# A nanobody against an aspartate-bearing helix of a DUF982 protein

This site on a DUF982 domain-containing protein from Mesorhizobium sets aspartates among arginines and nonpolar side chains near the end of a helix. Covering a carboxylate strips away its water, so a binder has to supply polar partners while also fitting the greasy surface alongside. All structures and outcomes described here are model predictions, and none was checked by experiment.

Target sequence: MNDVWFSEPVVIDFEPSGHRKVSSCFEAVECLDLRWPRRARDRAWRSASRVCRDALDGLRSPTEARKTLRKAAKAAGLLA

Starting nanobody: QVQLQESGGGLVQPGGSLTLSCAASGYSVSRMSVGWFRQAPGKENEGVAAIFAYSGRTTYADSVKGRFTISRDNAKDTVYLRMNSLKPEDTAIYYCASGRKLGLSPKLVDYWGQGTQVTVSS

Numbering is sequential along each chain and follows no antibody scheme.

## CDR2 and the aspartate pair

The starting design was the first reference. Its Ala53, Tyr54 and Ser55 hydrogen-bonded to target Asp57 through their backbone, while its Arg57 formed a salt bridge with target Asp54.

With A53V, Y54K and G56E, predicted affinity decreased sharply. Binder Tyr54 had lain against target Met1, Phe26, Arg53, Leu56 and Asp57, and the variant had no reliable placement. Lysine may have replaced that ring poorly, and the new glutamate may have been repelled by target Asp57.

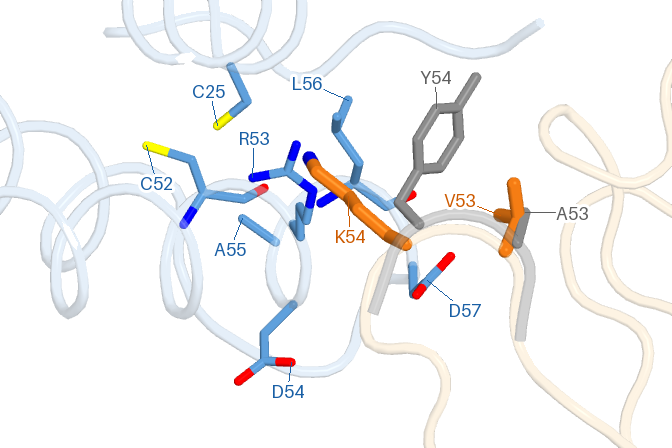
Y54K and A53V are laid onto the reference pose near target Arg53, Leu56 and Asp57, with old side chains gray, new ones orange and target residues blue. These views use one predicted model apiece and draw its polar contacts as dashes; the text goes by what most predictions agree on, which may be fewer bonds.

The variant carrying A53I, R57T and R100L was far less likely to bind, by the model, which could not settle on a pose. Threonine could not maintain the salt bridge to target Asp54, and leucine offered no polar group to target Asn2, where binder Arg100 had rested. Isoleucine may also have crowded the CDR2 turn.

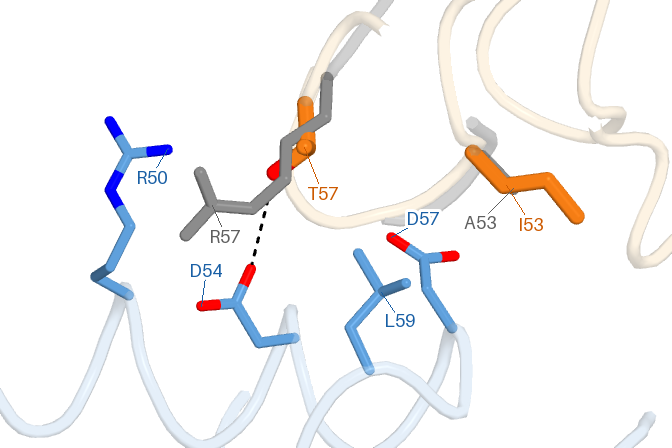
R57T and A53I are shown with target Arg50, Asp54, Asp57 and Leu59.

Predicted binding was much weaker with A53N, S55H and K101L. Binder Ser55 had bonded to target Asp57 through its hydroxyl as well as its backbone, a geometry that a bulky histidine probably could not copy. Binder Lys101 had only grazed the target, but without a dependable pose the edits' effects remained uncertain.

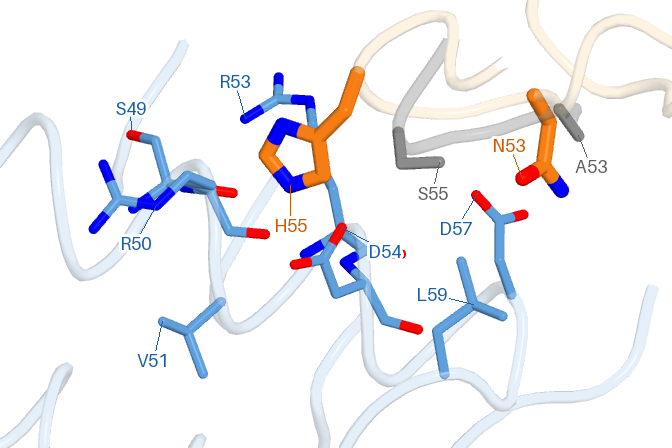
S55H and A53N are overlaid on the reference pose beside target Arg53, Asp54 and Asp57.

F52L, A53W and Y54W gave a variant expected to be a weaker binder. It lost the Phe52 ring that had covered target Asp57 and Leu59, and its position on the target was unresolved. Adjacent tryptophans may have been too large for the turn.

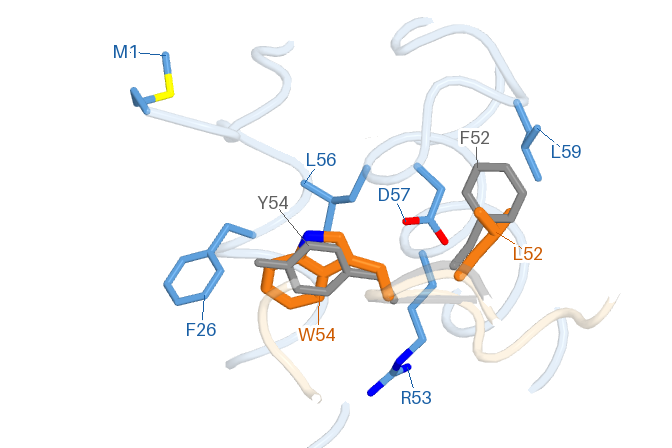
Y54W and F52L appear with target Met1, Phe26, Asp57 and Leu59.

Combining F52V, S55A and G56K greatly decreased predicted affinity. No convincing complex emerged. Alanine lacks the hydroxyl that had bonded to target Asp57, and valine has less reach than phenylalanine, so that carboxylate plausibly lost both a partner and its cover. The starting design remained the reference.

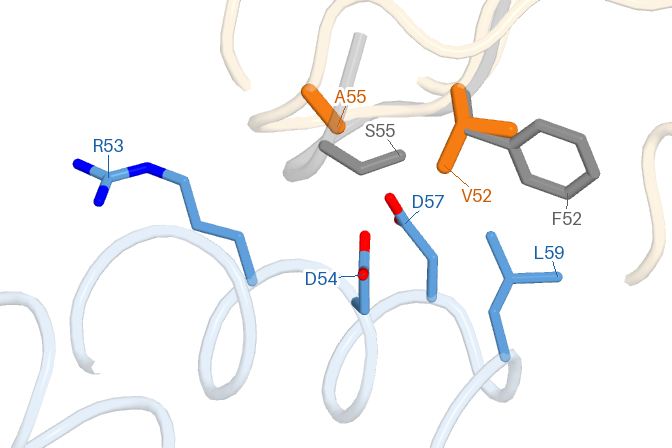
S55A and F52V are placed on the reference pose with target Arg53, Asp54, Asp57 and Leu59.

## The aromatic contacts and the CDR2 turn

With Y27Q, Y54F and R100Q, predicted affinity increased, and this variant became the reference. Binder Phe54 kept the backbone bond to target Asp57 and the packing against Phe26, Arg53 and Leu56, though not Met1, suggesting that the tyrosine hydroxyl was dispensable. In CDR3, Gln100 hydrogen-bonded to target Asn2, which arginine had only leaned against. Position 27 in CDR1 made no lasting contact before or after. Either interface edit could have supplied the gain.

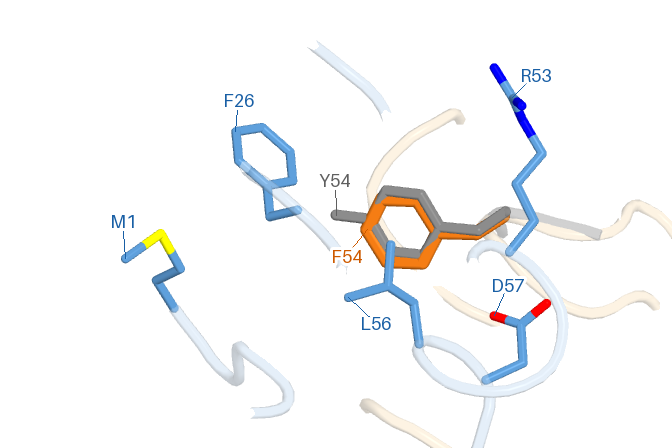
Y54F is shown among target Met1, Phe26, Arg53, Leu56 and Asp57.

S30R, M32I and F52Y left predicted binding essentially unchanged and were not carried forward. Binder Tyr52 covered target Asp57 and Leu59 as phenylalanine had, and neither CDR1 position engaged the target steadily. Either ring seemed adequate at position 52.

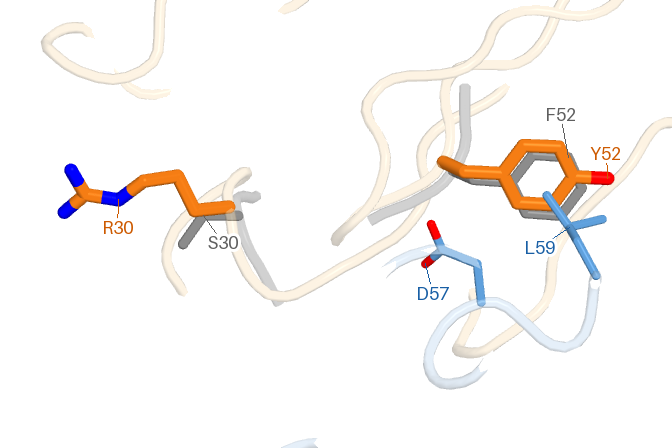
F52Y and S30R are drawn with target Asp57 and Leu59.

A variant with F54P, S55R and R57G was expected to be a much weaker binder. It could not be placed reliably. Proline has neither an aromatic ring nor a backbone NH to offer target Asp57, while the other edits removed the serine hydroxyl and the salt bridge to target Asp54. Any of these losses might have been costly.

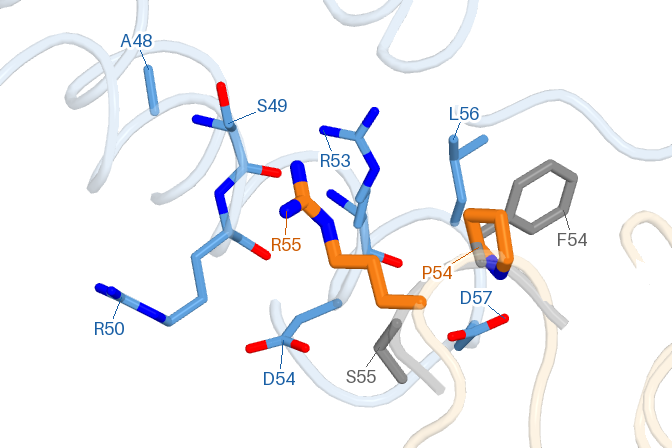
F54P and S55R are superimposed on the reference pose near target Arg50, Arg53, Asp54 and Asp57.

After S33A, S55T and Q100I, the nanobody was far less likely to bind, by the model. Its pose was uncertain. Threonine retains a hydroxyl, but its extra methyl may have disturbed the close fit at target Asp57. Isoleucine could not reproduce a side-chain hydrogen bond to target Asn2, whereas binder Ser33 had little contact to lose.

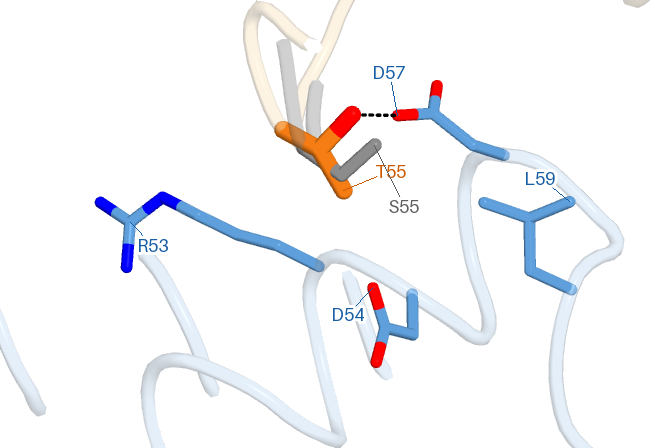
S55T appears beside target Arg53, Asp54, Asp57 and Leu59.

## CDR3 and CDR2 around the helix end

Predicted binding was stronger with F52Y, K101R and S105N, and all three entered the reference. Binder Arg101 kept lysine's contacts with target Asp57 and Gly58 and added a hydrogen bond to the backbone of Leu56. Helix ends expose carbonyls that suit a guanidinium group. Since Tyr52 packed as before and position 105 made no steady contact, Arg101 was the likeliest contributor, though it was not tested alone.

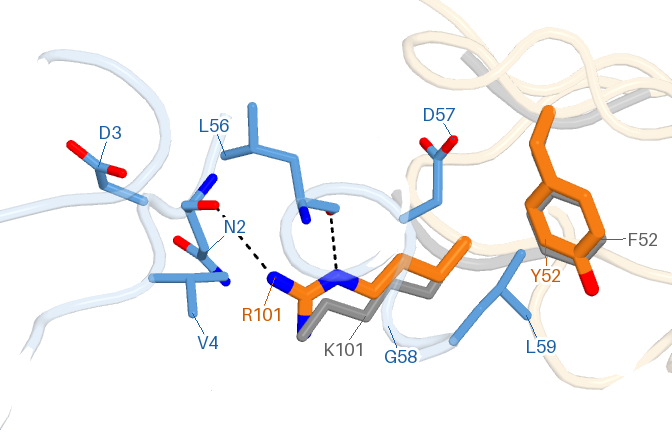
K101R and F52Y are shown with target Asn2, Leu56, Asp57, Gly58 and Leu59.

Y52G, S55T, Q100P and R101T together caused a large decrease in predicted affinity. The model found no trustworthy pose. Glycine removed the ring over target Leu59, and the CDR3 edits removed side chains that had reached the backbone of target Asn2 and Leu56. Threonine at binder position 55 again came with other edits, so its own cost stayed unknown.

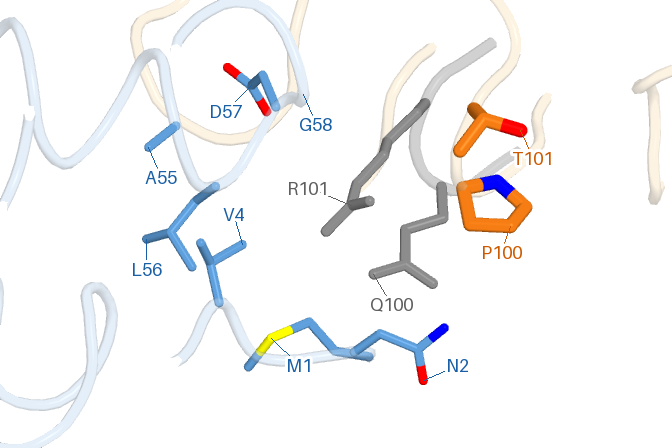
R101T and Q100P are laid onto the reference pose near target Met1, Asn2, Leu56 and Gly58.

The variant with A53S, F54Y and R57K was expected to be a weaker binder. Its CDR2 contacts did little to explain this: Ser53 made a backbone bond to target Asp57, Lys57 preserved the salt bridge to target Asp54, and Tyr54 lost only target Met1. Elsewhere, binder Gln100 lost its bond to the backbone of target Asn2, perhaps reflecting a small shift in how the nanobody sat.

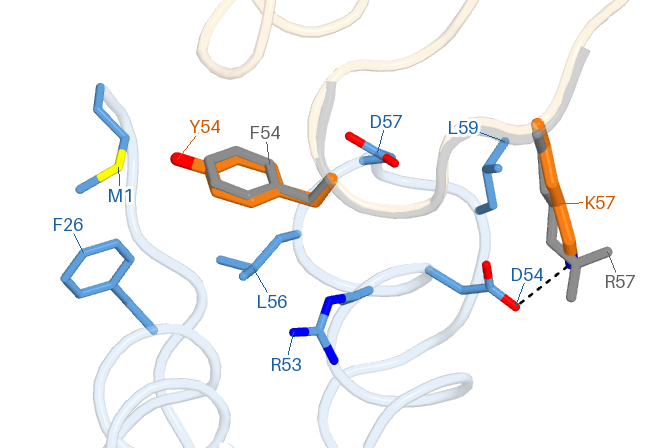
F54Y and R57K appear with target Met1, Phe26, Asp54, Asp57 and Leu59.

For Y52H, F54Y and S55G, predicted binding was far weaker. No well-defined complex formed in the model. Tyrosine at binder position 54 had allowed a clear pose before, which pointed toward the other edits. Glycine removed a hydroxyl partner of target Asp57 and may have loosened the turn, while the more polar histidine may have suited target Leu59 poorly.

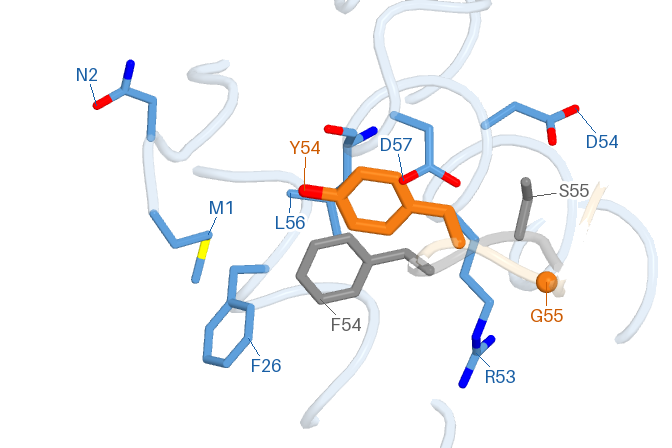
F54Y and S55G are overlaid on the reference pose by target Phe26, Arg53, Asp54 and Asp57.

R31V, F54P, R57Y and R101K made the nanobody much less likely to bind, by the model. Its placement was again unreliable. Proline at position 54 and loss of the salt bridge to target Asp54 probably undermined CDR2, and lysine at position 101 had previously lacked arginine's bond to target Leu56.

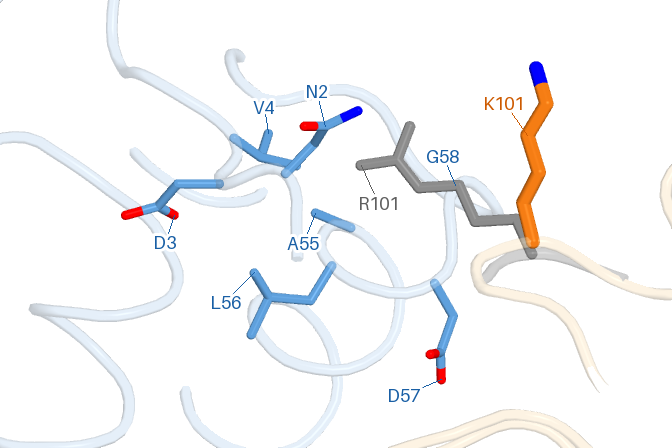
R101K is placed on the reference pose beside target Leu56, Asp57 and Gly58.

## CDR1 and the nonpolar patch

Predicted affinity decreased with R31H, F54Y, Q100R and R101G. Binder His31 only brushed target Phe26, as arginine had, and Tyr54 no longer packed against that ring. CDR3 lost its hydrogen bonds to the backbone of target Asn2 and Leu56, keeping only glancing contacts. The surviving pose suggested that CDR2 could locate the site while CDR3 reinforced it.

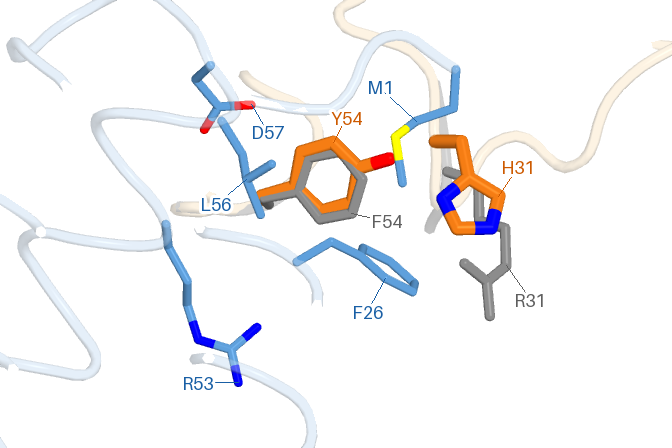
F54Y and R31H are drawn with target Met1, Phe26, Arg53, Leu56 and Asp57.

R31F, M32I, S33G and V109A yielded a variant expected to be a stronger binder, which became the reference. The edited residues' contacts did not explain the gain: Phe31 merely skimmed target Phe26, and the others had no steady partner on the target. Binder Gln100, however, gained a hydrogen bond to the backbone of target Leu56, so the edits may have acted indirectly by repositioning the loops.

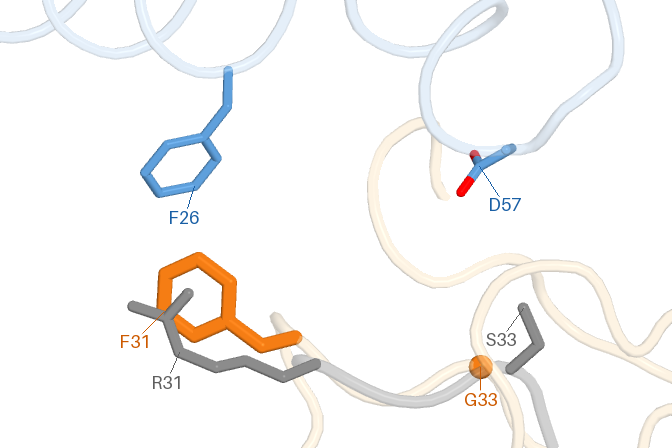
R31F and S33G are shown with target Phe26 and Asp57.

## The interface as a whole

That variant was the best overall, with predicted binding far stronger than at the start. It carried Y27Q, R31F, M32I, S33G, F52Y, Y54F, R100Q, K101R, S105N and V109A.

Final sequence: QVQLQESGGGLVQPGGSLTLSCAASGQSVSFIGVGWFRQAPGKENEGVAAIYAFSGRTTYADSVKGRFTISRDNAKDTVYLRMNSLKPEDTAIYYCASGQRLGLNPKLADYWGQGTQVTVSS

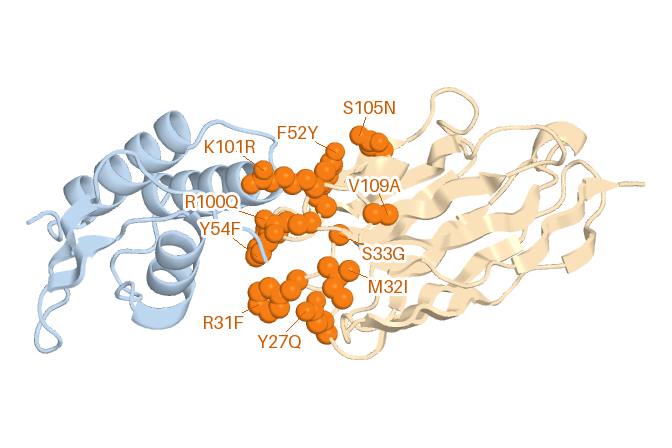
The final complex is shown with the target pale blue, the binder pale orange and side chains that differ from the start as orange spheres.

The predictions favored a compact CDR2 turn around target Asp57, with backbone hydrogen bonds from binder positions 53 to 55 and a hydroxyl from Ser55. Aromatic rings flanked it: tyrosine or phenylalanine at 52 over target Leu59, and preferably phenylalanine at 54 against target Met1, Phe26, Arg53 and Leu56. Binder Arg57 paired with target Asp54 despite lying near target Arg60. In CDR3, long polar side chains were favored. In the final complex, Gln100 bonded to the backbone of target Asn2 and Leu56, while binder Arg101 rested on target Asp57 and Gly58 without its earlier hydrogen bond.

The predictions disfavored variants that enlarged binder Ala53, replaced Ser55 or Arg57, put a charge at Gly56, gave up the six-membered rings at 52 or 54, or placed short or nonpolar residues at 100 and 101. Because every variant combined several edits, these preferences remain inferences about the individual positions.